The target is an adhesin from Enterobacterales, possibly a single domain of the full protein. Its binding site is built largely from loops and strands, and the binder is a 73-residue helical miniprotein.

Target sequence: MLAGIILPGKKVPNVSTGIISESVAFSTKQLDKKFKHAADFDVTTTRKNGDTIAEYQTAIKSHLDNKTTYEHGTYLLVPESKVFFNPQTNNVVVVDKSGNFVSGWKLDPQTKQYENFINNGTLR

Starting binder: SEEELERLEEEIEELEAYLAFFEENIIILKVDLEAALGAGDKKGIRSARNALAIFRNMKAKAKKKIREKRALQ

The predicted pose of the binder on its target:
């Protein structure tokens, strides 16, 4: 079976398309709600307004479209979600089954949760 | 059955696409690591080494899965 490698349906990795972010819908409300994670994506301000929310959205799009980012695993709290992981930054972005941005944050590589995510595709 | 063989072929094609992605990134990351070493960029070195370790592991797993699936054909 494909245990140990999490494959998204019939999609190829981000090697041939290069623009994952175009298939993801962003809502201002969700970006506002999840802005607490913006620092993980190098958004240096804590001030929330239209400009900084746009900056956060741009940072998430840059993560999704990074050539090293690939689809790996599912976030257990969001059924049928997809996780887009970058092993250079240890950042993840979670997209629900309808294609909506849910959240993103930096994983801690010194945790058992990280090891389980890497090996089994189970994000908690 | 013929349906099982077709599904197996699709799974192999998907694994081969992932394998190509991992192989391309390993090449790129080796270049990034050399550049980071030359610049003394400690964060870049650690980042590239972490990513290389993960992609080499994923490459090995994909290759093993391809071999196993081809043996069923």
């Amino acid at each position: 079976m494909l245990a140990g490698i999490i494959l998204p349906g019939k999609k190829v990795p981000n090697v041939s398309t290069g623009i994952i972010s175009e298939s993801v819908a962003f809502s201002t409300k969700q970006l506002d709600k999840k802005f607490k994670h913006a620092a993980d994506f190098d958004v240096t301000t804590t001030r929330k307004n239209g400009d900084t929310i746009a900056e956060y959205q741009t940072a998430i799009k840059s993560h999704l479209d990074n050539k090293t980012t690939y689809e790996h695993g599912t976030y257990l709290l969001v059924p049928e979600s997809k996780v887009f992981f970058n092993p250079q930054t240890n950042n993840v972005v979670v997209v629900d089954k309808s294609g909506n941005f849910v959240s993103g944050w930096k994983l801690d590589p010194q945790t058992k949760q990280y090891e389980n995510f890497i090996n089994n595709g189970t994000l908690r | 059955s013929e349906e099982e063989l077709e599904r197996l072929e699709e799974e192999i094609e998907e694994l081969e696409a992932y394998l190509a992605f991992f192989e391309e990134n390993i090449i790129i990351l080796k270049v990034d690591l050399e550049a980071a070493l030359g610049a003394g960029d400690k964060k870049g070195i650690r980042s590239a080494r972490n990513a290389l370790a993960i992609f080499r592991n994923m490459k090995a797993k994909a290759k093993k899965k391809i071999r196993e699936k081809r043996a069923l054909q």

At the outset, the binder's first helix lies against target V12, P13, T68 and Y70, and its second against target P87 and Q88. All structures and binding outcomes here are computed predictions, with no measurements behind them. Each mutant is made from, and compared with, the best design so far, called the incumbent.

## Mutant 1: N25Q and N50H

What are N25Q and N50H likely to do to binding?

Prediction: Enhance it greatly. Binder Q25 keeps the asparagine's hydrogen bonds to target T68 and the K67 backbone, and adds packing against T68. Binder H50 trades a bond to the target's P87 backbone for bonds to N90 and Y114, also resting against Y114. Greater reach plausibly helps both, though neither is tested alone. This mutant becomes the incumbent.

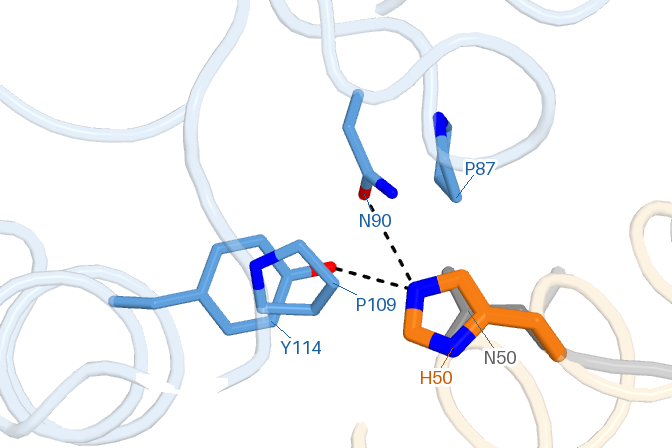
N50H near target P87, N90 and Y114, with the old side chain gray, the new one orange and target residues blue. These views use one predicted model apiece and draw its polar contacts as dashes; a bond that most other predictions lack is treated as absent in the text.

## Mutant 2: I54V

Following I54V, how does the binder compare with the incumbent?

Prediction: It binds comparably. On the second helix, the smaller valine keeps target P87 but loses I118, suggesting that this second contact is dispensable. The incumbent stays.

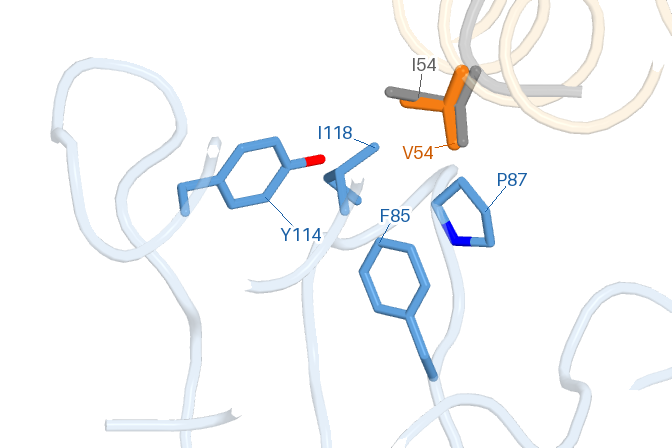
I54V beside target P87 and I118.

## Mutant 3: Y18F and F55M

Would switching to Y18F with F55M improve binding?

Prediction: No, a large setback. Binder Y18 lies against target Y70 and hydrogen-bonds to the E71 backbone. Phenylalanine, lacking the hydroxyl, instead meets target I5, I6 and L7. Binder M55 retains target Y70 but loses T68 and P87. Either loss could be responsible.

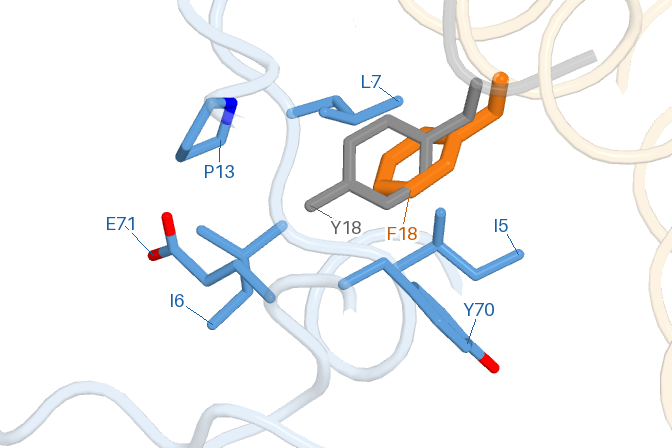
Y18F with target I5, I6, L7, Y70 and E71.

## Mutant 4: H50A and F55K

Do H50A and F55K together hurt or help binding?

Prediction: They hurt badly, and no reliable bound arrangement emerges. Alanine cannot make the histidine's bonds to target N90 and Y114, while lysine would bring charge where a ring covers target T68, Y70 and P87. Both are plausible causes.

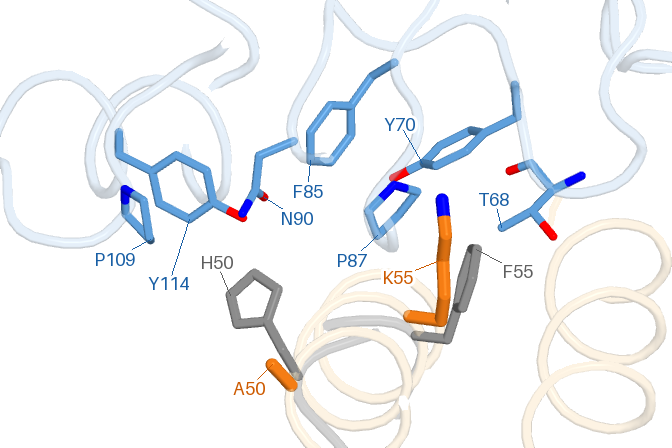
F55K and H50A overlaid on the incumbent's pose, near target Y70, P87, N90 and Y114.

## Mutant 5: F21R and K61Y

If built, would the F21R and K61Y mutant beat the incumbent?

Prediction: Probably not; they would be even. Binder R21 keeps target Y70, loses V15 and bonds to the K67 backbone. Binder Y61 exchanges a bond to target N119 for contact with H72, G73, N120 and G121. The binder shifts, and its Y18 and Q25 lose their hydrogen bonds, so gains and losses may cancel. Neither replacement is kept.

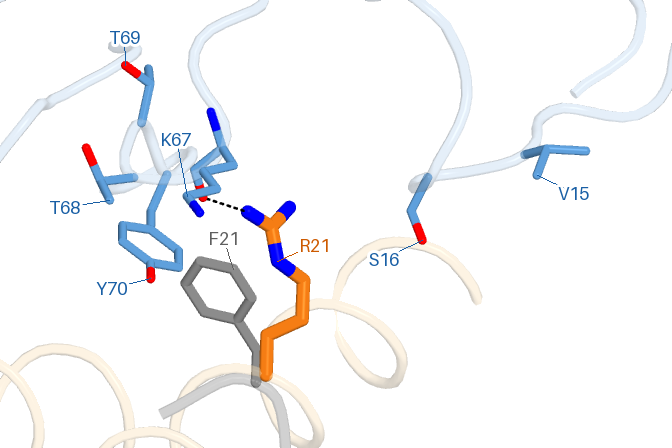
F21R near target V15, K67 and Y70.

## Mutant 6: A17E and L29N

Do A17E and L29N leave the target bound more firmly?

Prediction: No, far less firmly, with no dependable placement of the binder. In the incumbent's first helix, A17 touches target P13 and L29 leans on target Q88. Making these nonpolar contacts charged or polar may carry a cost in stripping away water, but the two effects cannot be separated.

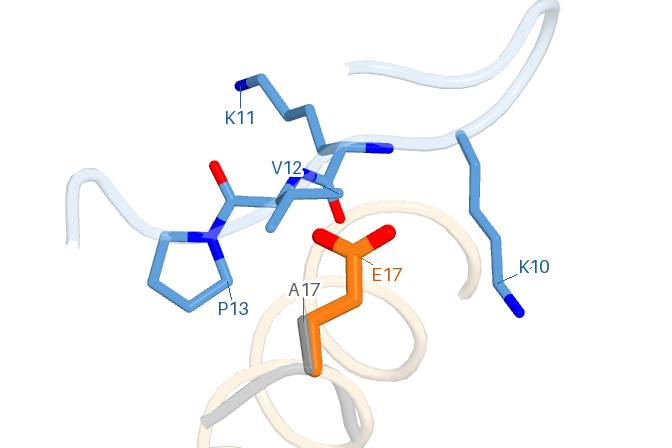
A17E overlaid on the incumbent's pose, beside target V12 and P13.

## Mutant 7: I54E and M58F

What are I54E and M58F likely to do to binding?

Prediction: Diminish it sharply, leaving the complex uncertain. Glutamate would put charge against nonpolar target P87 and I118. A rigid phenylalanine may crowd the space where flexible methionine meets target H72 and I118.

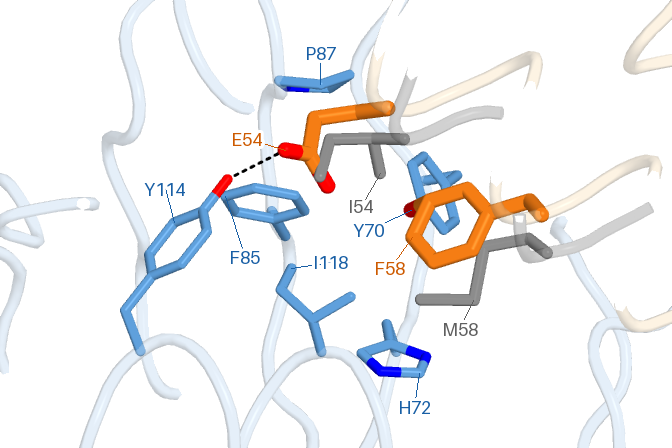
M58F and I54E near target H72, P87 and I118.

## Mutant 8: Y18R

With Y18R, how does the binder compare with the incumbent?

Prediction: It binds worse. Arginine preserves the hydrogen bond to the target's E71 backbone but gives up packing against Y70. The bond alone seems insufficient, so the tyrosine ring probably contributes too.

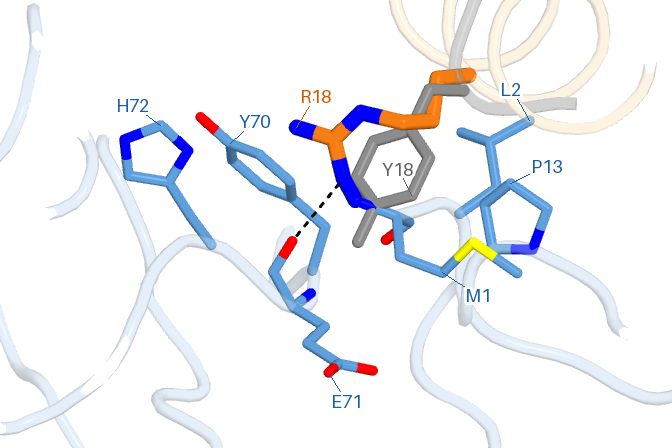
Y18R beside target Y70 and E71.

## Mutant 9: Q25Y and L29I

Would adopting Q25Y and L29I improve binding?

Prediction: No, a major setback, with no trustworthy bound pose. Tyrosine may be too bulky to reproduce glutamine's bonds to target K67 and T68. Isoleucine branches closer to the backbone than leucine and may fit target Q88 poorly. Which matters more is unresolved.

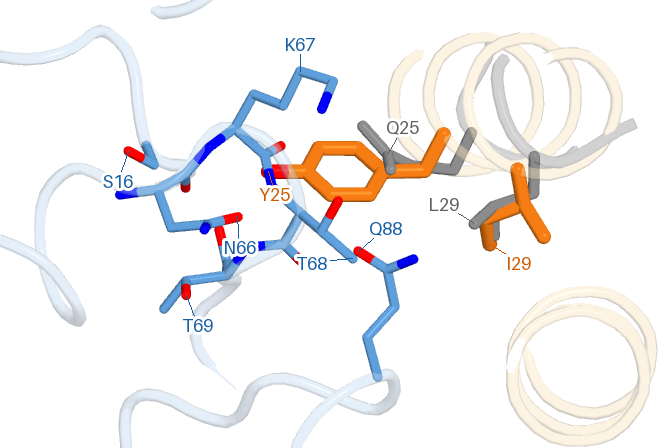
Q25Y and L29I overlaid on the incumbent's pose, near target K67, T68 and Q88.

## Mutant 10: F21K and M58L

Do F21K and M58L hurt or help binding?

Prediction: They hurt severely, and the binder cannot be placed with confidence. Lysine removes a ring from target V15 and Y70, while leucine changes the shape facing target H72 and I118. Arginine at binder position 21 is tolerated in mutant 5, so positive charge alone is a doubtful explanation.

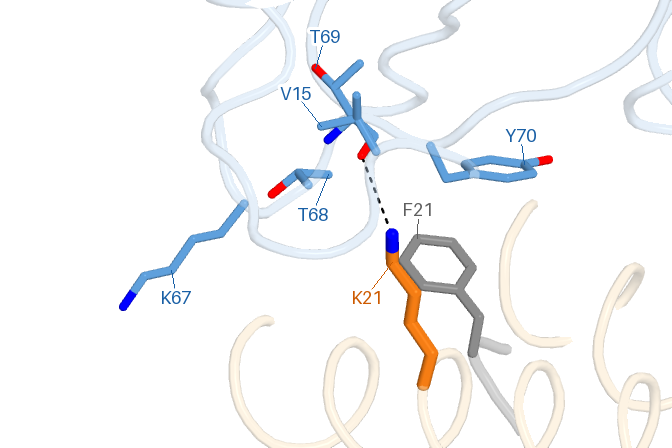
F21K near target V15 and Y70.

## Mutant 11: K61L

If built, would K61L outperform the incumbent?

Prediction: Probably not; they would be level. The lysine's hydrogen bond to target N119 disappears, and leucine only grazes I118 and N119. Binder N57 picks up a bond to target N119, perhaps compensating. The incumbent stays.

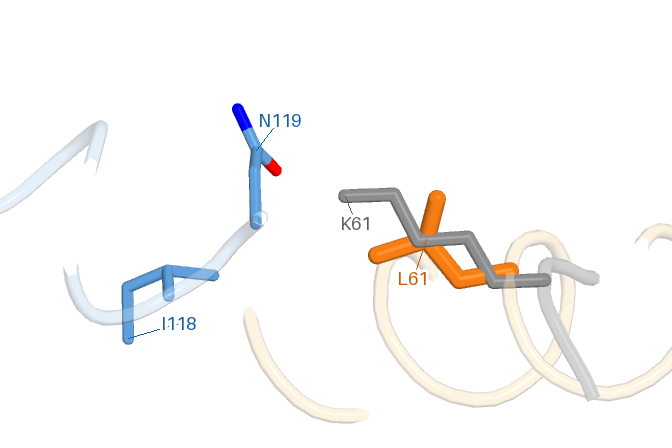
K61L beside target I118 and N119.

## Mutant 12: E14Q

Does E14Q leave the target held more firmly?

Prediction: No, just as firmly. Binder E14 has no consistent partner, and glutamine merely brushes target K10, K11 and V12. Charge seems unimportant at this edge of the first helix, and the replacement is dropped.

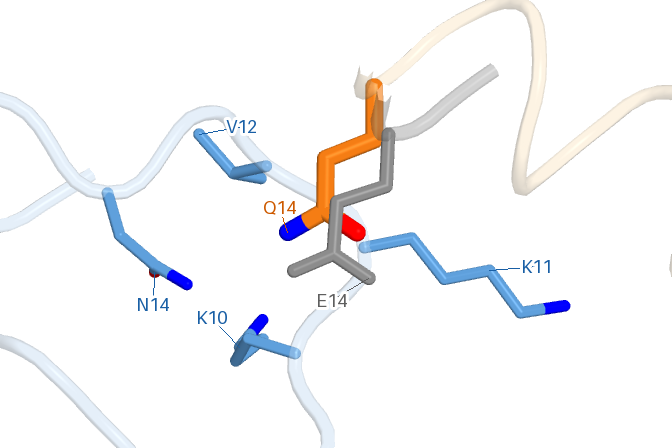
E14Q near target K10, K11 and V12.

## Mutant 13: F55Y

What is F55Y likely to do to binding?

Prediction: Diminish it greatly. The ring still meets target Y70 and P87, but packing against T68 gives way to a hydrogen bond with its backbone. Binder Q25 meanwhile loses its bond to target T68. The added hydroxyl may disrupt a closely fitted arrangement.

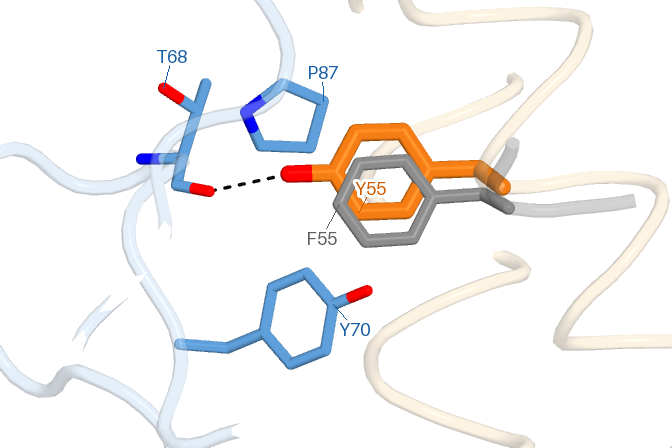
F55Y among target T68, Y70 and P87.

## Mutant 14: M58Q

Following M58Q, how does the binder compare with the incumbent?

Prediction: It binds better. Methionine's packing against target H72 and I118 is replaced by a hydrogen bond to the I118 backbone. Glutamine has similar reach, and its polar tip seems to suit this spot. Elsewhere, binder E14 and F21 gain contact with target K11 and P13 respectively, and binder S47 bonds to the target's Q88 backbone, though binder K61 loses its bond to target N119. This mutant becomes the incumbent.

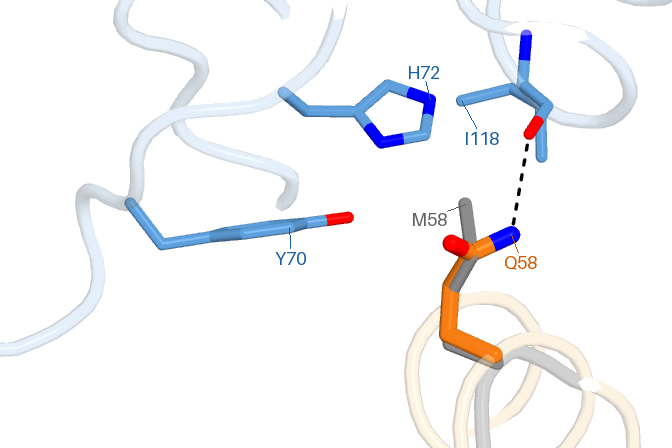
M58Q near target H72 and I118.

## Mutant 15: D32E and I54V

Would moving to D32E with I54V improve binding?

Prediction: No, a lateral change. The longer glutamate turns a glancing contact with target Q88 into a hydrogen bond. Valine keeps target P87 but loses Y114 and I118, and binder S47 loses its backbone bond to target Q88. As in mutant 2, valine is tolerated, but the incumbent stays.

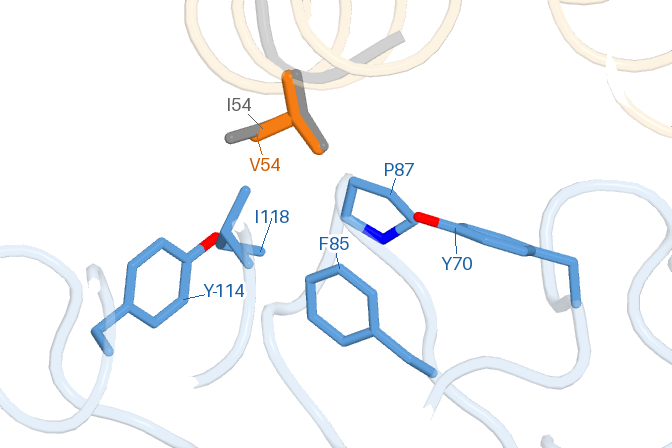
I54V near target P87, Y114 and I118.

## Mutant 16: A17V and I27V

Do A17V and I27V hurt or help binding?

Prediction: They hurt. Binder V17 presses on target P13, which alanine only skims, while binder E14 and F21 lose target K11 and P13 respectively. Binder position 27 has no lasting target contact either way. The added bulk at 17 may displace its neighbors, though an indirect effect of I27V remains possible.

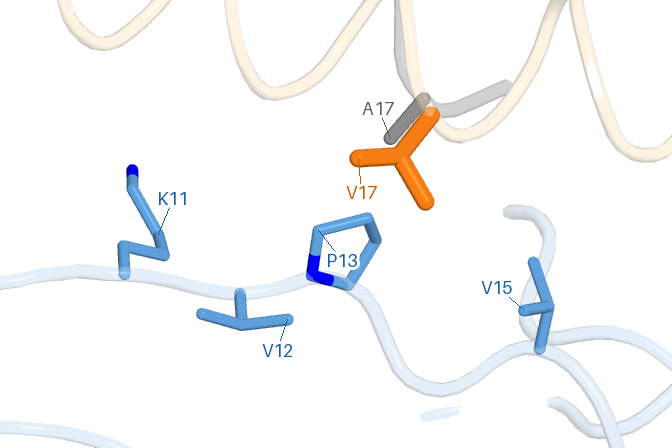
A17V beside target K11, V12 and P13.

## The resulting design

Mutant 14 is the best overall, carrying N25Q, N50H and M58Q. It is predicted to bind far better than the starting design, with a confidently modelled interface.

Final binder: SEEELERLEEEIEELEAYLAFFEEQIIILKVDLEAALGAGDKKGIRSARHALAIFRNQKAKAKKKIREKRALQ

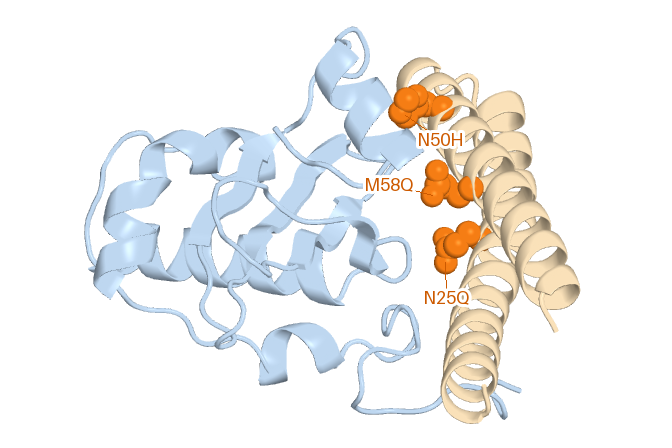
The final complex, with the target pale blue, the binder pale orange and side chains that differ from the start as orange spheres.

## What this target wants

The predictions favor an aromatic cluster around target Y70, formed by binder Y18, F21, F22 and F55. Tyrosine at binder position 18 supplies both ring packing and a backbone bond, while position 55 prefers phenylalanine without a hydroxyl. Nonpolar binder L29, A51 and I54 cover target P87 and Q88, with valine also acceptable at 54.

Around this core, the predictions favor polar side chains with enough reach: binder Q25 for target K67 and T68, binder H50 for target N90 and Y114, and binder Q58 for the target's I118 backbone. Binder positions 14 and 61 appear more permissive.

The clearest replacements to avoid are Y18R and F55Y. Charge at binder position 54 or 55, anything larger than alanine at 17, and a bulky ring at 25 or 58 also look risky, although each appears only alongside another replacement. An extra hydrogen bond is no guarantee of better predicted binding, especially when it disturbs existing contacts.